User: The target is a glutaredoxin domain-containing protein from Eubacteriales: MGDYHVTLFVSPWNKTGCDEAKDFLENRGIQYVEKNTQDHGARGELIKKTGGLDTPTLVVNGHTVVGYLPNKWEHLLSEEPLELT

The starting binder is an antibody Fv: VH: DVQLQESGPSLVKPSQTLSLTCSVTGDTSSILSWSWIRKFPGNRLEYMGYVTSSGKTYYNPSLKSRISITRDTSKNQYYLDLNSVTTEDTATYYCANRGGIYWGQGTLVTVSA VL: DIVLTQSPATLSVTPGNSVSLSCRASQSVSSNLHWYQQKSHESPRLLIKFAYRLLSGIPSRFSGSGSGTDFTLSINSVETEDFGMYFCQQRGSGSRTFGGGTKLEIK

Predicted complex (target, then binder):
Amino acid sequence: MGDYHVTLFVSPWNKTGCDEAKDFLENRGIQYVEKNTQDHGARGELIKKTGGLDTPTLVVNGHTVVGYLPNKWEHLLSEEPLELT
Amino acid sequence: DVQLQESGPSLVKPSQTLSLTCSVTGDTSSILSWSWIRKFPGNRLEYMGYVTSSGKTYYNPSLKSRISITRDTSKNQYYLDLNSVTTEDTATYYCANRGGIYWGQGTLVTVSA
Amino acid sequence: DIVLTQSPATLSVTPGNSVSLSCRASQSVSSNLHWYQQKSHESPRLLIKFAYRLLSGIPSRFSGSGSGTDFTLSINSVETEDFGMYFCQQRGSGSRTFGGGTKLEIK
């Protein structure tokens, strides 16, 4: 198990969900880059990836999950990466 | 309800290894990471590191060459080993879940000749 | 390496008065700043996580504010059980540091 390239998009508009997402990642020892959609660069990036501004949004090695979906997040983060380069 | 309890020697001699056990009871199904923290005389807190149930670790760089944090998930026990201690390692040692919700009561370890 | 500077080191207050405790980070920690209370002979108790989210069971007289580098813990109408040490903590992607603490004591 190694560190994935993990990005978490957050916003103040769903603080509860975003805090839960941070707790989820911390509980599992996952290092991640936090991007807040109040920053225009992060906002543009999220729109390009998802077509919207929903947060939290998790990106793991290019795979994007919109919303705090702990079962889906667990699956994506806990297995051997299928194709990481 | 989750309860943590530290155990181990209260006195350790310089150059020895300090070894402590954190025993955890209660419903821990949602808790996957466990930390060690110490409080020095003078009320300074230092985060020492964590271990996850899968065995991933983090160690404070100030301790990196001397610290090991391990686990036995079948016993729900988490272990701290700190090598080559000096009197500056005298502190109260706490285990906690990494979220900081549940803490043991702490155990004072004195390092002296 | 993130340094958290808490001020004042000691704060004397008469019960019933309100206080504010400061924590300043050497670089931005976003909202990833948390507050603990520790009374004599007790373990640390998490009061506030993510700058201002109050933990269940913590009295509403406690509140937090701030983001980036400057954070405040406020206690409205201090009660006698509130005296003790208060620590801020930043949480990074593994690293964690505590501030030096503020001692809240009876005036």
């Amino acid at each position: 198990m190694g560190d994935y390239h993990v990005t978490l998009f957050v916003s103040p508009w769903n603080k509860t969900g975003c805090d839960e997402a941070k707790d989820f990642l911390e509980n599992r020892g996952i290092q991640y880059v936090e991007k807040n959609t109040q920053d225009h660069g992060a906002r543009g990036e999220l729109i390009k990836k998802t077509g919207g501004l929903d947060t939290p949004t998790l990106v793991v090695n290019g795979h994007t999950v919109v919303g705090y979906l702990p079962n889906k997040w667990e699956h994506l983060l806990s297995e051997e990466p299928l194709e990481l380069t | 309800d989750v309860q943590l309890q530290e155990s181990g020697p209260s006195l350790v001699k310089p150059s020895q290894t300090l070894s402590l056990t954190c025993s955890v009871t209660g419903d821990t199904s949602s808790i996957l990471s466990w930390s060690w923290i110490r409080k020095f005389p003078g009320n300074r807190l230092e985060y020492m590191g964590y271990v996850t149930s899968s065995g991933k670790t983090y160690y404070n760089p100030s301790l990196k060459s001397r610290i090991s944090i391990t686990r036995d998930t079948s016993k729900n026990q988490y272990y701290l080993d700190l090598n080559s201690v000096t009197t500056e390692d005298t502190a109260t040692y706490y285990c906690a879940n990494r979220g900081g919700i549940y803490w043991g009561q702490g155990t004072l370890v004195t390092v002296s000749a | 390496d993130i340094v958290l500077t808490q001020s004042p080191a000691t704060l004397s207050v008469t019960p019933g008065n309100s206080v504010s405790l400061s924590c300043r980070a050497s670089q931005s920690v976003s909202s990833n700043l948390h507050w603990y209370q520790q009374k004599s002979h007790e373990s640390p108790r998490l009061l506030i996580k993510f700058a201002y989210r109050l933990l269940s069971g913590i009295p509403s007289r406690f509140s937090g504010s701030g983001s980036g580098t400057d954070f405040t813990l406020s206690i409205n109408s201090v009660e006698t059980e509130d005296f003790g040490m208060y620590f801020c903590q930043q949480r990074g992607s593994g690293s964690r540091t505590f501030g030096g603490g503020t001692k809240l004591e009876i005036k």

Where do they meet?

Advisor: All structures and binding changes here are computed predictions, not measurements. HC and LC mark the binder's heavy and light chains, each numbered sequentially.

The site is a charged helical stretch with a neighbouring loop and strand. HC Ser30, Leu32 and Ser33 hydrogen-bond to target Asn27. LC Lys49 pairs with target Asp23, and LC Arg91 and Arg96 with target Glu26, while LC Phe50 lies against the helix.

User: The first round is HC Ser53→Thr/HC Tyr58→His, in CDR-H2. Neither original residue has a steady target contact. Would this variant lose grip?

Advisor: No, its predicted grip tightens, and it becomes the running best. Neither new residue makes a steady contact either, so the contacts don't explain the gain.

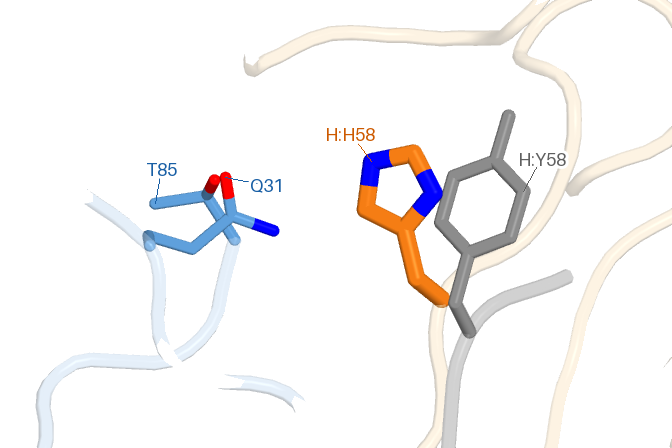
HC Tyr58→His, with the old side chain gray, the new one orange, and target Gln31 and Thr85 blue. Only one of the repeated predictions is pictured each time, with dashes for its possible hydrogen bonds; the description keeps to bonds found in a majority of the models.

User: HC Arg98 rests on target Glu26 and hydrogen-bonds to its backbone; LC Ser93 currently has no stable partner. Is HC Arg98→Leu/LC Ser93→Thr, in the CDR3 loops, enhancing, neutral or detrimental?

Advisor: Enhancing, by prediction, and both mutations carry forward. HC Leu98 keeps the packing, LC Thr93 bonds to target Tyr32's backbone, and HC Tyr50 gains hydrogen bonds to target Gly29 and Gln31. Nonpolar packing may be enough at HC 98, though either mutation could drive the gain.

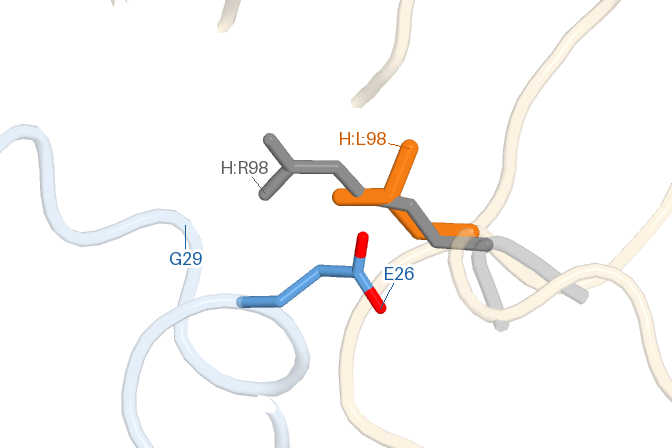
HC Arg98→Leu beside target Glu26 and Gly29.

User: HC Lys56 forms a salt bridge with target Asp3, and LC Asn32 hydrogen-bonds to target Lys22 and Glu34. Rate HC Lys56→Ile/LC Asn32→Gln.

Advisor: Harmful to predicted binding, most likely, so the running best stands. Those bonds disappear, the pose shifts, and LC Gln32 leans on target Tyr32. The longer amide may fit its old partners poorly.

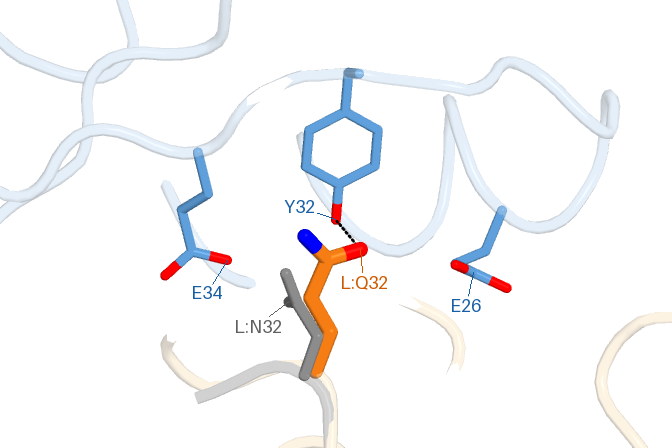
LC Asn32→Gln near target Glu26, Tyr32 and Glu34, with the old binder overlaid on the new pose.

User: HC Leu32 lies against target Asn27 and Arg28, its backbone bonding to the former. HC Tyr50 bonds to target Gly29 and Gln31. Would HC Leu32→Phe/HC Tyr50→Glu bind more strongly or weakly?

Advisor: More weakly, as modelled, and it is dropped. HC Phe32 touches only target Arg28, HC Glu50 just grazes target Gly29, and several hydrogen bonds to target Asn27 vanish. The bulky phenylalanine may displace CDR-H1, while glutamate probably cannot replace tyrosine's flat packing surface.

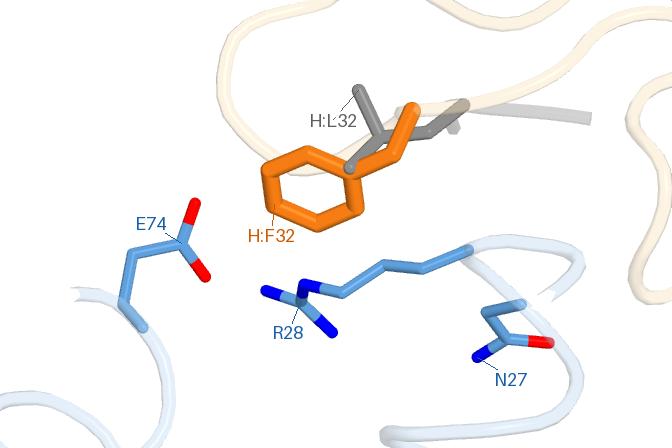
HC Leu32→Phe with target Asn27, Arg28 and Glu74.

User: HC Lys56 pairs with target Asp3, and LC Ser31 brushes target Lys22. Would HC Lys56→Leu/LC Ser31→Asn hold on more firmly?

Advisor: No, it is predicted to hold about as firmly, and the running best stays. HC Leu56 gives up the salt bridge and skims target Gly2, while LC Asn31 hydrogen-bonds to target Lys22. The changes may cancel, or both may matter little.

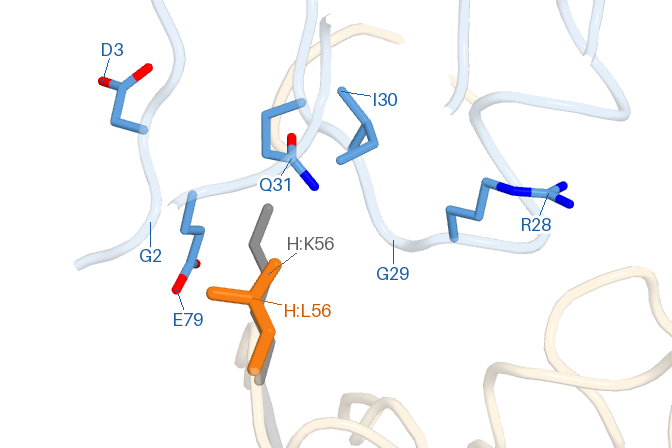
HC Lys56→Leu near target Gly2, Asp3 and Arg28 through Gln31.

User: HC Leu32 contacts target Asn27 and Arg28, and LC Thr93 bonds to target Tyr32's backbone. Would HC Leu32→Gln/LC Thr93→Leu lose grip?

Advisor: Yes, its predicted grip loosens sharply, so neither is kept. HC Gln32 meets only target Arg28, and LC Leu93 trades its hydrogen bond for packing against target Gln31. As with phenylalanine, CDR-H1 loses backbone bonds to target Asn27, suggesting that leucine's shape helps seat this loop.

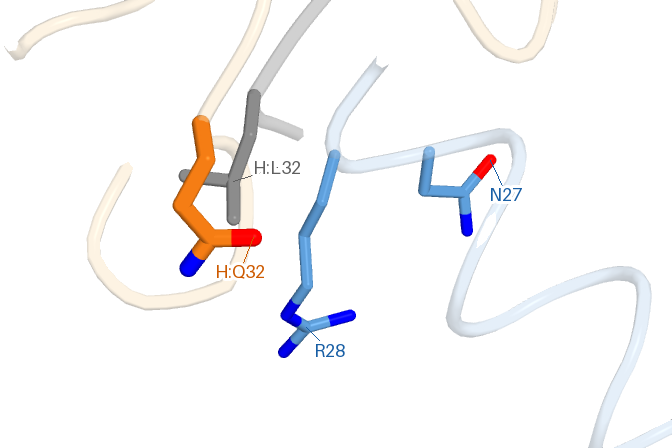
HC Leu32→Gln beside target Asn27 and Arg28.

User: HC His58 lightly touches target Gln31, and LC Arg53 forms a salt bridge with target Asp19. Classify HC His58→Tyr/LC Arg53→Tyr.

Advisor: Strongly detrimental to predicted affinity, and it is discarded. The variant cannot be placed reliably on the target. Since the starting design docks with HC Tyr58, losing the arginine's charge is the likelier cause.

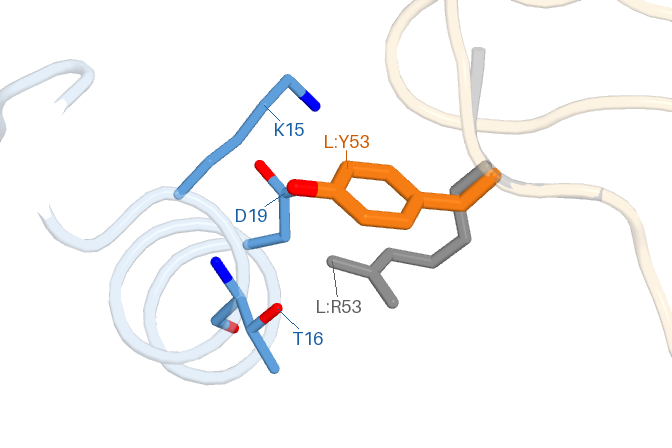
LC Arg53→Tyr overlaid on the earlier pose, with target Lys15, Thr16 and Asp19.

User: LC Tyr52 rests on target Lys15, and LC Arg96 packs and pairs with target Glu26. Rate LC Tyr52→Thr/LC Arg96→Tyr.

Advisor: Beneficial to predicted binding, most likely, and this becomes the running best. LC Thr52 has no steady contact, LC Tyr96 settles against target Gln31, and LC Ser31 bonds to target Lys22 and Glu34. Some contacts go, including LC Asn32's bond to target Lys22. LC Arg91 still pairs with target Glu26, perhaps making a second arginine dispensable, but neither mutation is tested alone.

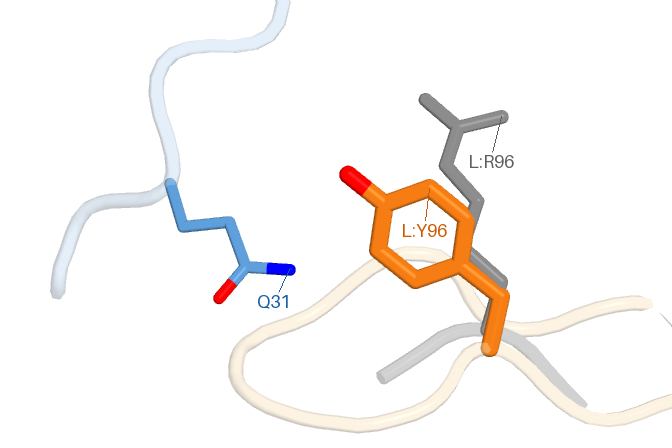
LC Arg96→Tyr beside target Gln31, with the old binder overlaid on the new pose.

User: LC Ser30 sits against target Glu34, and LC Arg91 has that salt bridge to target Glu26. Is LC Ser30→Asn/LC Arg91→Gly a stronger or weaker binder?

Advisor: Weaker, by prediction, so it is set aside. LC Asn30 adds a hydrogen bond to target Glu34, but LC Gly91 loses contact and the pose shifts. The lost charge pair plausibly outweighs the new bond.

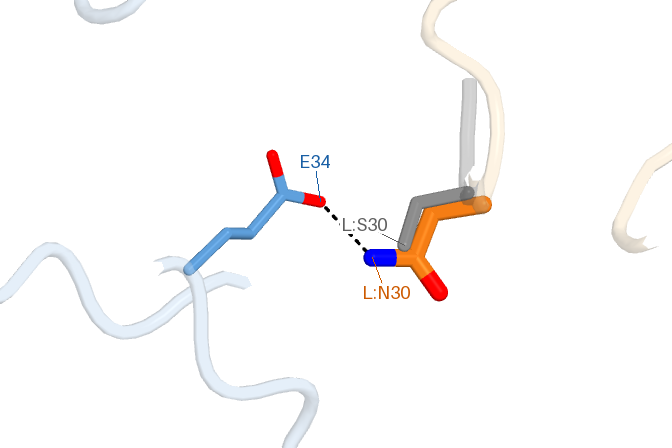
LC Ser30→Asn beside target Glu34, with the old binder overlaid on the new pose.

User: HC Ser33 hydrogen-bonds to target Asn27's backbone, and LC Arg91 pairs with target Glu26. Would HC Ser33→Ala/LC Arg91→Gly hold more firmly?

Advisor: No, far less firmly as modelled, and the running best stands. The pose moves, the salt bridge goes, and HC Ala33 only skims target Glu26 through Gly29. HC Ser30 and Leu32 also lose their bonds to target Asn27. Removing both hydroxyl and charge probably weakens two anchors at once.

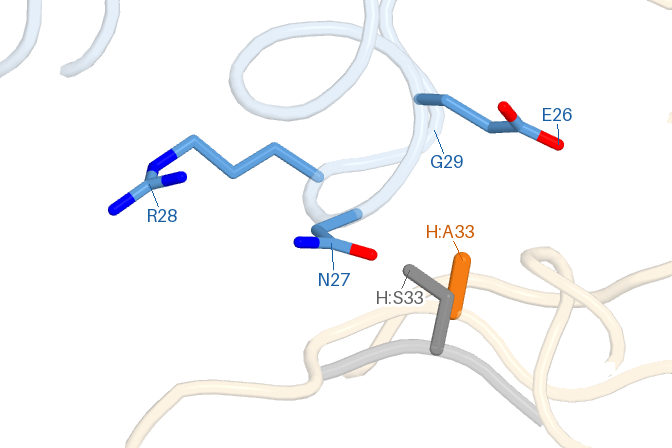
HC Ser33→Ala with target Glu26, Asn27, Arg28 and Gly29.

User: LC Lys49, in the framework, forms salt bridges with target Asp23 and Glu26. LC Arg53 pairs with target Asp19 and Asp23, though close to the target's positive Lys15. Would LC Lys49→His/LC Arg53→Asn lose grip?

Advisor: Yes, its predicted grip loosens greatly, and neither is kept. No dependable pose emerges. These shorter, largely uncharged side chains presumably cannot complement the acidic helix.

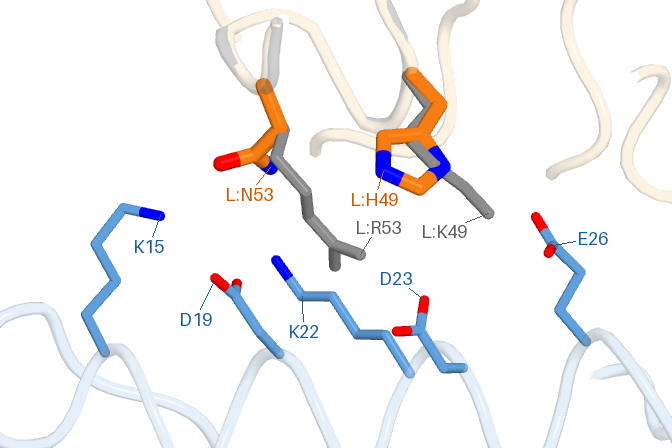
LC Lys49→His/LC Arg53→Asn overlaid on the earlier pose, with target Lys15, Asp19, Lys22, Asp23 and Glu26.

User: HC Ser29 has no regular target contact, while LC Gly94's backbone hydrogen-bonds to target Gln31. Classify HC Ser29→Val/LC Gly94→Ser.

Advisor: Strongly detrimental to computed affinity, so it is dropped. HC Val29 finds no partner, LC Ser94 merely brushes target Gln31, and LC Lys49 loses target Glu26. Glycine may allow a backbone shape that serine disfavors.

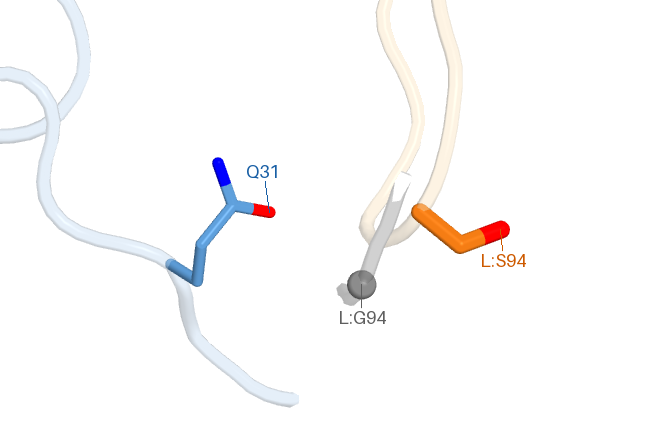
LC Gly94→Ser beside target Gln31.

User: LC Gly94 bonds to target Gln31, and neighbouring LC Ser95 has no steady contact. Rate LC Gly94→Ser/LC Ser95→Leu.

Advisor: Very harmful to predicted binding, most likely, and the running best stays. The backbone bond disappears again, and LC Leu95 makes no lasting contact. Two large losses sharing LC Gly94→Ser point toward the glycine, although neither isolates it.

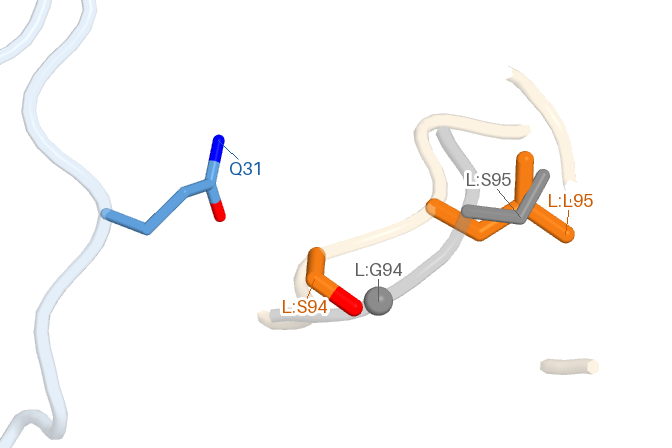
LC Gly94→Ser/LC Ser95→Leu near target Gln31, with the old binder overlaid on the new pose.

User: HC Ser33 bonds to target Asn27, and LC Arg53 pairs with target Asp19 and Asp23. Is HC Ser33→Pro/LC Arg53→Lys stronger or weaker?

Advisor: Much weaker, by prediction, and it is discarded. There is no trustworthy pose to read contacts from. Proline removes a hydroxyl and constrains the backbone, while lysine keeps the charge but lacks arginine's broad bonding group; either could matter.

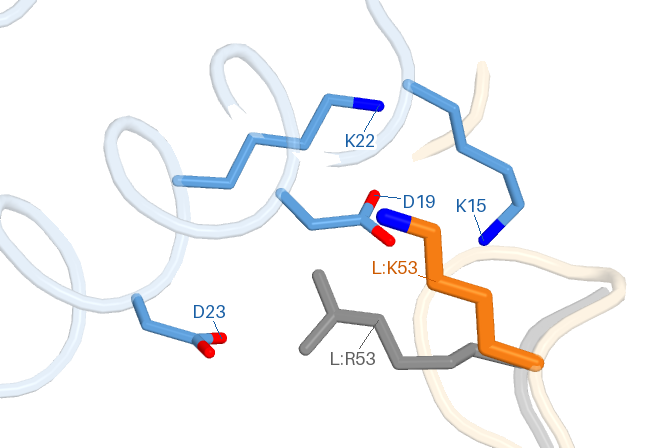
LC Arg53→Lys overlaid on the earlier pose, with target Lys15, Asp19, Lys22 and Asp23.

User: HC Lys56 now has no stable partner, and LC Phe50 lies against target Lys22 and Glu26. Would HC Lys56→Val/LC Phe50→Trp hold more firmly?

Advisor: No, about as firmly in the prediction, so it is not adopted. HC Val56 grazes target Met1. LC Trp50 keeps the packing, reaches target Asp19, and hydrogen-bonds to target Lys15 and Asp23. LC Ser30 and Ser31 lose contacts with target Glu34, possibly offsetting those gains.

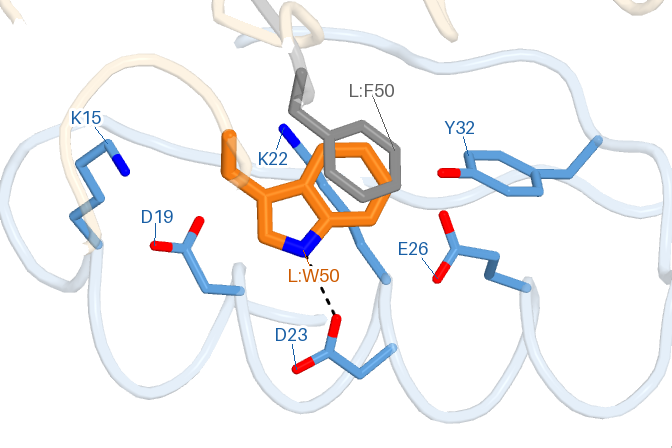
LC Phe50→Trp with target Lys15, Asp19, Lys22, Asp23, Glu26 and Tyr32.

User: Which design is best overall?

Advisor: The one from round eight: VH: DVQLQESGPSLVKPSQTLSLTCSVTGDTSSILSWSWIRKFPGNRLEYMGYVTTSGKTHYNPSLKSRISITRDTSKNQYYLDLNSVTTEDTATYYCANLGGIYWGQGTLVTVSA VL: DIVLTQSPATLSVTPGNSVSLSCRASQSVSSNLHWYQQKSHESPRLLIKFATRLLSGIPSRFSGSGSGTDFTLSINSVETEDFGMYFCQQRGTGSYTFGGGTKLEIK

It carries HC Ser53→Thr/HC Tyr58→His/HC Arg98→Leu and LC Tyr52→Thr/LC Ser93→Thr/LC Arg96→Tyr. Its predicted binding is far better than the starting design's, and its interface is confidently modelled.

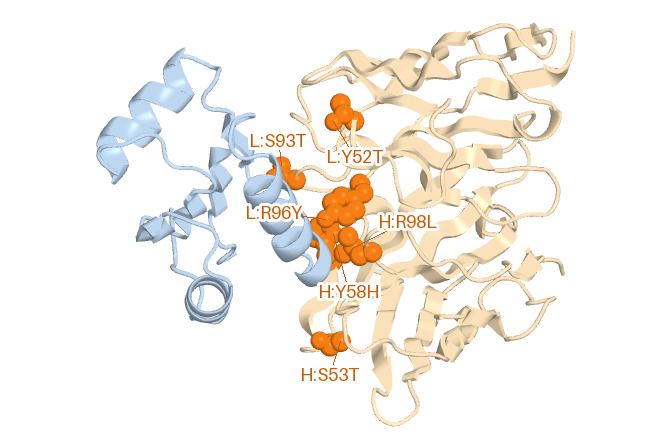
The whole final complex, with the target pale blue, the binder pale orange, and side chains changed from the start as orange spheres.

User: What does this target want from a binder?

Advisor: The predictions favor three anchors, inferred from paired mutations. Long, positive side chains at LC Lys49, Arg53 and Arg91 meet target Asp19, Asp23 and Glu26. CDR-H1 holds target Asn27 through backbone bonds, with leucine at HC 32 and a small hydroxyl at HC 33. Around target Gly29 and Gln31, HC Tyr50 and LC Tyr96 supply aromatic packing, while HC His58 and the backbone of LC Gly94 supply hydrogen bonds.

Small polar LC Ser31 suits target Lys22 and Glu34. HC 56 appears more tolerant, LC 50 accommodates phenylalanine or tryptophan, and neither HC 98 nor LC 96 needs arginine. The predictions argue against stripping the three anchoring charges, replacing HC Leu32, Ser33 or Tyr50, or giving LC Gly94 a side chain.